Q: What is the target?

A: It is a MarR family transcriptional regulator from a Chloroflexota bacterium, possibly just one domain of the protein. The binder is a nanobody. Every structure and binding effect described here is computed, not measured.

Q: These are the starting sequences, each numbered sequentially rather than by an antibody scheme.

Target: MPGQMYDPAIQRAVLEKLARWRQLPEGDLIGMLSPVERLRYRPEALDDLEWDGLIVARDAGDERVVSITEAGEAWLRQRGGIQSEGGGAA

Starting nanobody: QVQLQESGGGLVQPGGSLRLSCAASGFTVSSVPMGWFRQAPGKEREFVAASYVNLGFTNYADSVKGRFTISTDNAKNTVYLQMNSLNSGDTAVYYCAANILGRGRRLFPEGYNYWGQGTQVTVSS

The two are predicted to dock like this:
């Protein structure tokens, strides 16, 4: 397992941005994180997500371009309990 | 010297179409991310579309997906925004922007360091 310390909050934040935008350059993805999330973010987070099959990363020269997979979307539905209509509690 | 000049704005009826142009000089449009933003009266400048030709994809704001298309013409060094099915919510000044130096936040105005003067689009019956 590449990351020794799993950080579900950062994984969720990354997947949420990618679920909305589908595909983002890494720099744009990082720029959407909150200040707290940015302090916790490490580049290895994307490697972990890709290893788990939740995203696909491709090298596009100067930066990576990242896309969410169906598995990544499913991960959000199961653990996030979120979003598509905002009916949920905490 | 980097310059961007928008053109093609005007008055159009709901459901109509316009094509905005952004002529660039001082750099090659296909070499950097290019964006379109808009600002309606009393509102902040908002993201419309971005072209990452150097990365091979585009992004659009949800409010314009399926109706607007960003594209480039390298021979004319020009970026276009084709706007179809216009409605009153599309009324705004439209700005072309360039992200030279490859910094992030290209879905936000602060990710762009060069801007055109803007062109007015007015959708009214």
């Amino acid at each position: 397992m590449p990351g020794q310390m799993y950080d579900p909050a950062i994984q969720r934040a990354v997947l949420e941005k990618l679920a909305r935008w589908r595909q983002l350059p890494e720099g744009d993805l990082i720029g959407m994180l909150s200040p707290v999330e940015r302090l916790r973010y490490r580049p290895e987070a994307l490697d972990d997500l890709e290893w788990d099959g939740l995203i696909v990363a491709r090298d596009a020269g100067d930066e990576r371009v990242v896309s969410i997979t169906e598995a990544g979307e499913a991960w959000l539905r199961q653990r996030g309990g979120i979003q598509s209509e905002g009916g949920g509690a905490a | 010297q980097v310059q961007l000049q928008e053109s093609g704005g005007g008055l159009v009826q709901p459901g109509g179409s316009l094509r905005l142009s952004c002529a660039a000089s001082g750099f090659t449009v296909s070499s950097v991310p290019m964006g379109w933003f808009r600002q309606a009266p009393g509102k902040e400048r908002e993201f419309v579309a971005a072209s990452y030709v150097n990365l091979g994809f585009t992004n659009y704001a949800d409010s314009v997906k399926g109706r607007f298309t960003i594209s480039t013409d390298n021979a004319k060094n020009t970026v276009y925004l084709q706007m179809n099915s216009l409605n009153s919510g599309d009324t705004a000044v439209y700005y072309c922007a360039a992200n030279i130096l490859g910094r992030g936040r290209r879905l936000f105005p602060e990710g762009y360091n060069y801007w055109g003067q803007g062109t007015q689009v007015t959708v009214s019956s």

Where is the site?

A: It spans helical parts of the target, including Trp21, Asp28 and Met32, and strand residues including Gln23, Pro25, Arg58, Glu63 and Val65. The nanobody meets it mainly through its CDR2 and CDR3 loops.

Q: The first design makes Arg105Met and Arg106Glu in the nanobody's CDR3. What happens?

A: Both arginines hydrogen-bond through their backbones to the target's Asp28. Arg105 also contacts target Gly31 and lies near the like-charged Arg38, while Arg106 rests on target Pro25 and forms salt bridges with Asp28 and Glu63. Predicted binding is greatly reduced, and no reliable pose emerges. Glutamate probably repels those acidic residues, though the methionine may contribute too.

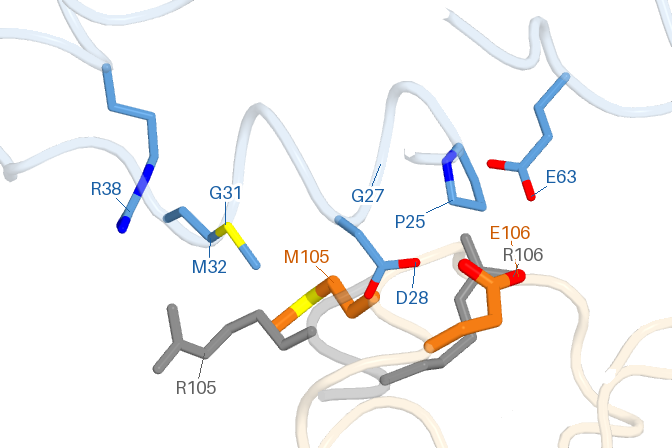
Arg105Met and Arg106Glu near target Asp28, Gly31 and Glu63, with old side chains gray, new ones orange and target residues blue. Dashes in these pictures mark polar contacts in a single prediction; some don't hold up in repeat predictions, and the text doesn't count them.

Q: What about Asn59Ser with Phe108Tyr?

A: Asn59, in CDR2, hydrogen-bonds to the target's Gln23 backbone, and Phe108, in CDR3, lies against its Met32. The pair scores far below the starting design, with an uncertain pose. Serine may be too short for that bond, or tyrosine's hydroxyl may suit the greasy contact poorly.

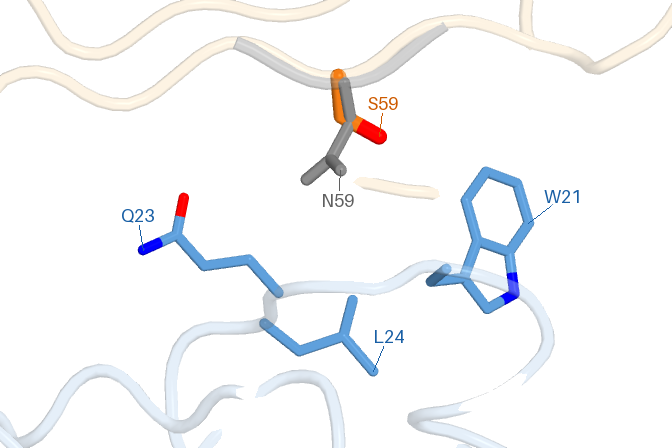
Asn59Ser, laid onto the earlier pose, near target Trp21, Gln23 and Leu24.

Q: And Leu55Asn alone?

A: Leu55, in CDR2, nestles among the target's Pro25, Ala60, Glu63 and Val65, and its backbone bonds to target Arg58. Predicted affinity is much lower, and the model cannot place the binder confidently. Asparagine is close to leucine in size, so the likely problem is a polar amide on a mostly nonpolar patch.

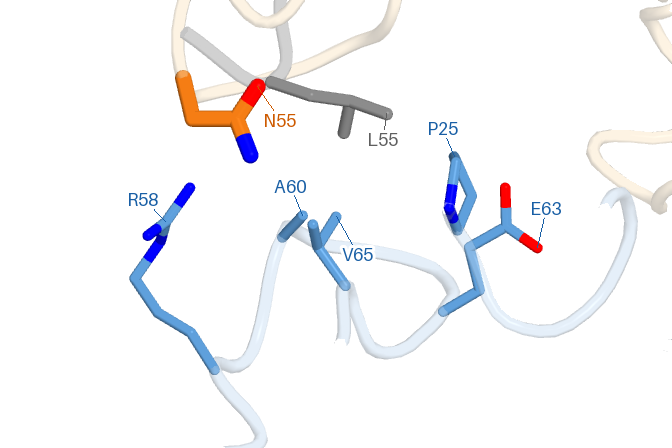
Leu55Asn beside target Pro25, Ala60, Glu63 and Val65.

Q: Suppose the changes are Leu55Met and Phe108Trp?

A: These replace the leucine on the target's Pro25 and Val65 patch and the ring on its Met32. Predicted binding is essentially unchanged, so the starting sequence remains the working design. Both new residues keep the old contacts, suggesting that these positions tolerate other sizeable hydrophobic side chains.

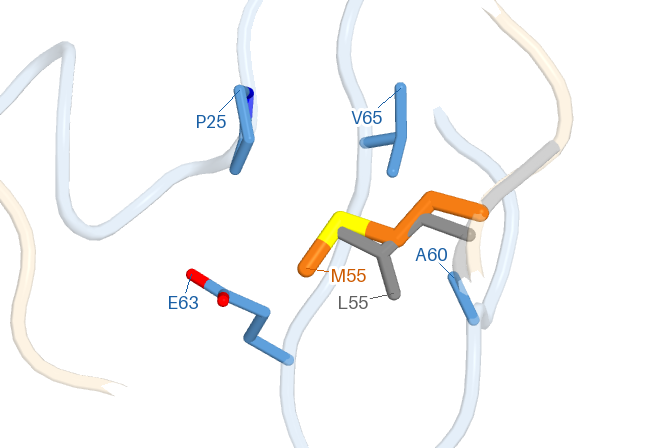
Leu55Met beside target Pro25, Ala60, Glu63 and Val65.

Q: How does Leu55Gly with Arg106Phe fare?

A: Both original residues touch the target's Pro25 and Glu63, and the arginine also pairs with Asp28. This design scores below the working design and has no dependable pose. Glycine removes leucine's side-chain packing and phenylalanine cannot form salt bridges, so either could be responsible.

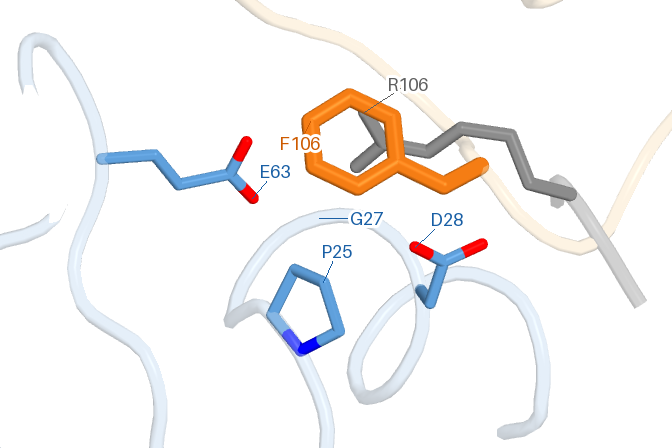
Arg106Phe near target Pro25, Asp28 and Glu63.

Q: What does Tyr52Asn do?

A: Tyr52, in CDR2, leans on the target's Pro25 and hydrogen-bonds to its Asp28. Predicted binding is sharply reduced, leaving the pose unresolved. Asparagine probably lacks the reach and ring surface to do both jobs.

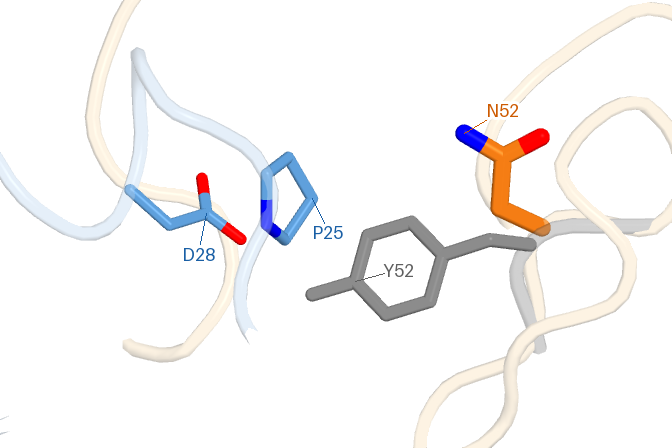
Tyr52Asn, laid onto the earlier pose, near target Pro25 and Asp28.

Q: And Leu101Ser?

A: Leu101 is in CDR3 but makes no steady contact with the target. Predicted affinity is higher, and this becomes the working design. Serine makes no steady contact either, so the contacts do not explain the gain.

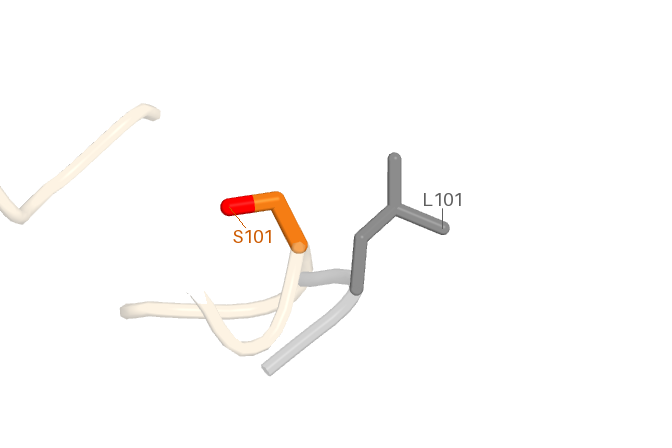
Leu101Ser, with no target residue close enough to draw.

Q: What follows from Gly56Glu, Phe57Pro and Gly104Val together?

A: In CDR2, Gly56 grazes the target's Arg58 and Phe57 covers its Gln23, Leu24, Pro25 and Val65. In CDR3, Gly104 only brushes target Asp28. The result scores far below the working design, without a trustworthy pose. Losing the broad aromatic contact is a plausible cause, but adding proline and replacing glycines could also distort the loops.

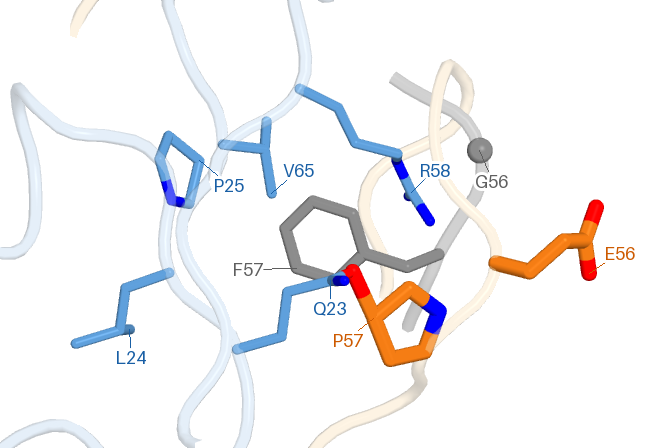
Phe57Pro and Gly56Glu near target Gln23, Pro25, Arg58 and Val65.

Q: What about Phe108Ser?

A: It replaces the ring that rests on the target's Met32. Predicted affinity is lower, and the pose is uncertain. A small polar side chain presumably cannot cover methionine as an aromatic ring does.

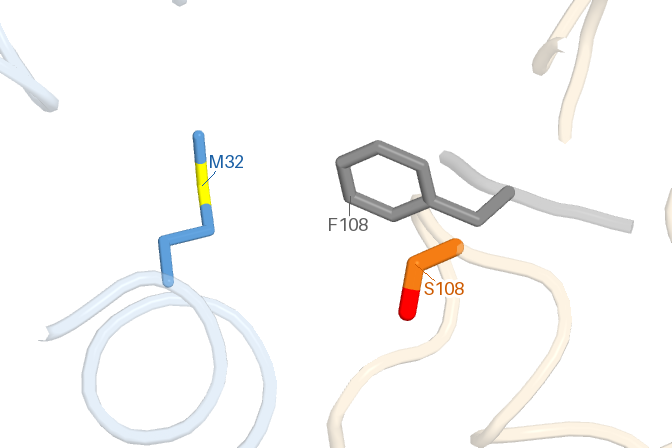
Phe108Ser beside target Met32.

Q: How about Leu55Ile with Arg106Trp?

A: Leu55 here touches the target's Pro25, Ala60 and Val65, while Arg106 lies on Pro25 and bridges to Asp28 and Glu63. Predicted binding is greatly improved, and both changes enter the working design.

Trp106 spreads over target Pro25, Glu63 and Val65, keeping the backbone bond to Asp28. Ile55 packs only on Ala60 and keeps its backbone bond to Arg58. The nanobody's Arg105 now forms a salt bridge with Asp28, and its Arg103 reaches target Asp62. Meanwhile, its Tyr52 loses Pro25 and Asp28, and its Phe57 loses Leu24. Tryptophan seems to take over the nonpolar patch while a neighbor supplies the charge, although neither change is tested alone.

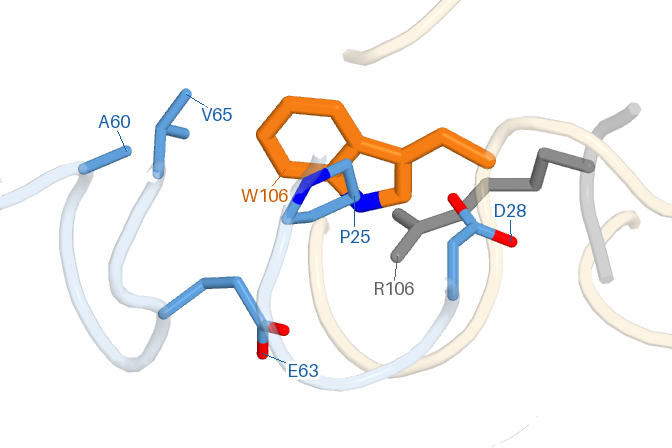
Arg106Trp among target Pro25, Asp28, Glu63 and Val65.

Q: What does Ser31Thr do?

A: Ser31, in CDR1, has no lasting contact with the target. The design scores about level with the working design and is not kept. Threonine also stays clear, and the nanobody's Arg105 stops packing on target Gly31 at no evident cost.

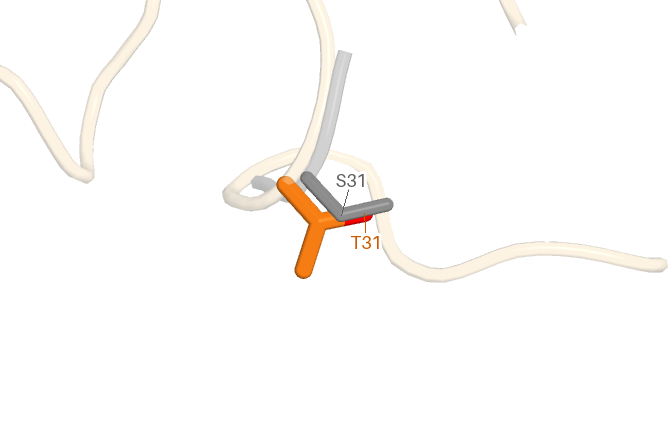
Ser31Thr, with no target residue near enough to draw.

Q: And Asn59Gln, Arg103Asn and Gly104Arg?

A: Asn59 now bonds to the target's backbone at Trp21 and Gln23. Arg103 forms a salt bridge with target Asp62, and Gly104 skims Pro25, Gly27, Asp28 and Glu63. This combination scores above the working design and replaces it.

Gln59 keeps those bonds and adds packing on Trp21. Asn103 loses steady contact, but Arg104 forms salt bridges with target Glu26 and Glu63 and packs on Gly27 and Glu63. The nanobody's Lys65 loses its bond to the target's Arg20 backbone, and its Arg105 loses some packing. Moving the positive charge along the loop may suit this acidic surface better, but the credit cannot be divided among the changes.

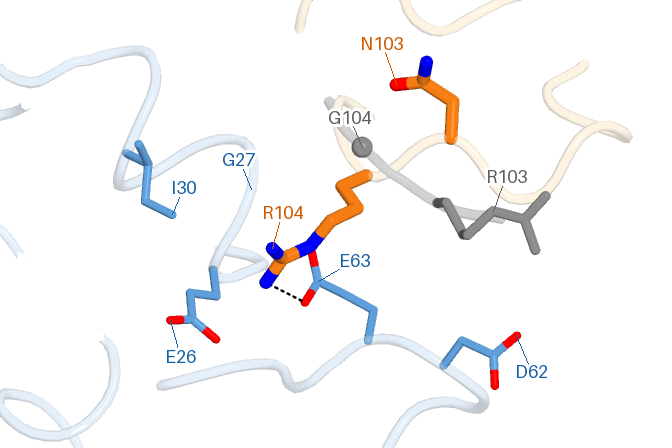
Gly104Arg and Arg103Asn near target Glu26, Gly27, Asp62 and Glu63.

Q: What happens with Gly56Tyr, Trp106Asn and Leu107Asp?

A: Gly56 lightly touches the target's Gln23 and Arg58, and Trp106 covers its Pro25, Glu63 and Val65. Leu107, in CDR3, packs on target Trp21, Asp28 and Met32, with a backbone bond to Asp28. Predicted affinity is far lower, and no convincing pose is found. The likely costs are lost hydrophobic surface and a new negative charge beside Asp28, with tyrosine's part unclear.

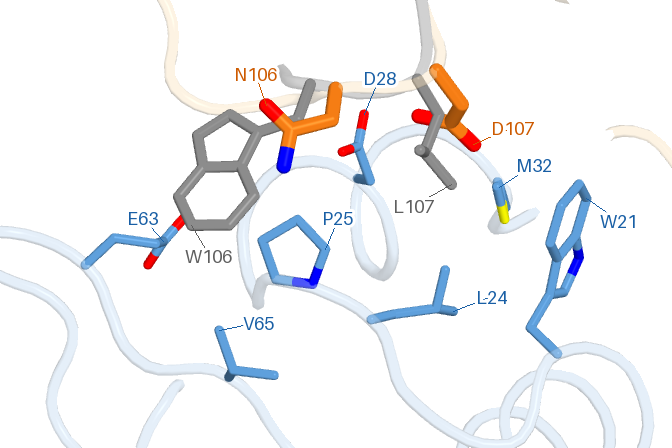
Trp106Asn and Leu107Asp, laid onto the earlier pose, near target Trp21, Pro25, Asp28 and Met32.

Q: And Phe57Leu by itself?

A: Phe57 sits across the target's Gln23, Pro25 and Val65. With leucine, predicted binding is severely reduced and the pose is unreliable. Hydrophobicity alone appears insufficient, and the ring's flat shape or size probably matters.

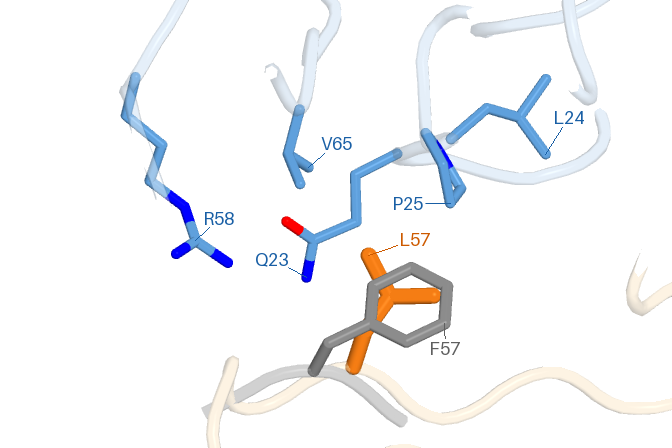
Phe57Leu near target Gln23, Pro25 and Val65.

Q: What about Gly56Ala, Phe57Tyr and Phe108Tyr?

A: Gly56 sits at the fringe, near the target's Gln23 and Arg58. Phe57 covers its Gln23, Pro25 and Val65, and Phe108 now touches its Asp28 and Met32. The design scores far below the working design and cannot be positioned with confidence. The added hydroxyls may be hard to bury, or the loop may need glycine's flexibility.

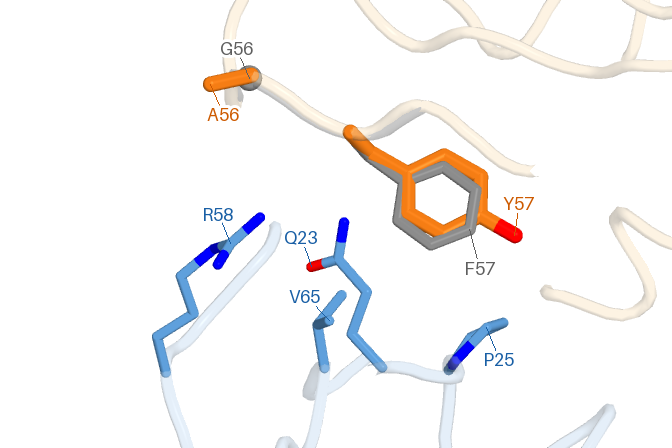
Phe57Tyr and Gly56Ala, laid onto the earlier pose, near target Gln23, Pro25, Arg58 and Val65.

Q: How do Gln59Asn and Trp106Phe fare?

A: Gln59 bonds to the target's Trp21 and Gln23 backbone and packs on Trp21, while Trp106 spans its Pro25, Glu63 and Val65. Predicted affinity is much lower. Asn59 keeps glutamine's contacts, but Phe106 retains only Pro25 and the backbone bond to Asp28. The nanobody's Arg104 also loses target Glu26 and Gly27, which new contacts from its Lys65 to Arg20 and its Leu107 to Leu24 evidently do not offset. The smaller ring is the likelier cause, though it is not isolated.

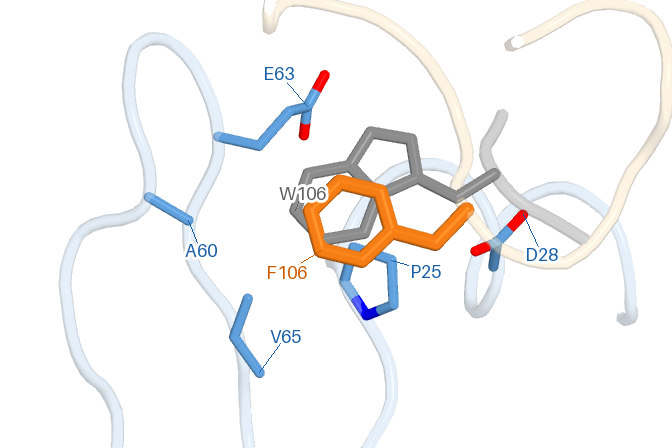
Trp106Phe near target Pro25, Asp28, Glu63 and Val65.

Q: Which design is best overall?

A: The one carrying Leu55Ile, Asn59Gln, Leu101Ser, Arg103Asn, Gly104Arg and Arg106Trp. Its predicted binding is greatly improved over the start, and its interface is modelled confidently.

Final nanobody: QVQLQESGGGLVQPGGSLRLSCAASGFTVSSVPMGWFRQAPGKEREFVAASYVNIGFTQYADSVKGRFTISTDNAKNTVYLQMNSLNSGDTAVYYCAANISGNRRWLFPEGYNYWGQGTQVTVSS

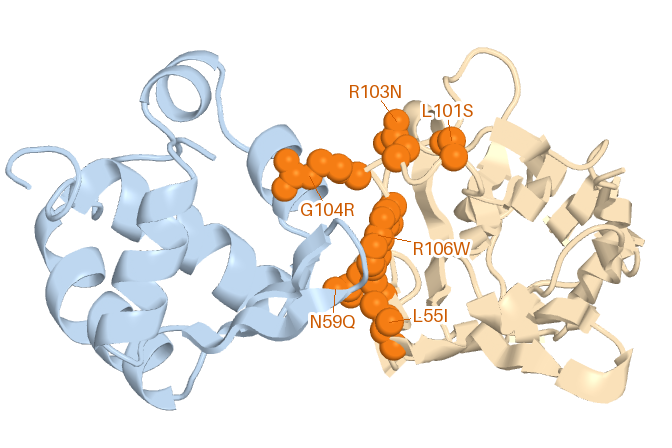
The final complex, with the target pale blue, the binder pale orange and side chains that differ from the start as orange spheres.

Q: What does this target want from a binder?

A: The predictions favor hydrophobic cover with positive charge alongside. The binder's Phe57 and Trp106 share the target's Pro25 and Val65, with a nonpolar residue such as Ile55 on neighboring Ala60. Its Phe47, Leu107 and Phe108 cover target Trp21 and Met32. Its Arg104 pairs with target Glu26 and Glu63, its Arg105 with Asp28, and its framework Asp62 with Arg20. An amide side chain at binder position 59 bonds to the target's backbone, while backbone bonds from 55 to Arg58, 58 to Gln23, and 106 and 107 to Asp28 help seat the loops.

The predictions disfavor asparagine at binder position 55, leucine at 57 and serine at 108, as well as Tyr52Asn in the starting design. On the weaker evidence of combined changes, they also argue against acidic residues at 106 or 107, shrinking Trp106, replacing Gly56, and tyrosine at 57 or 108.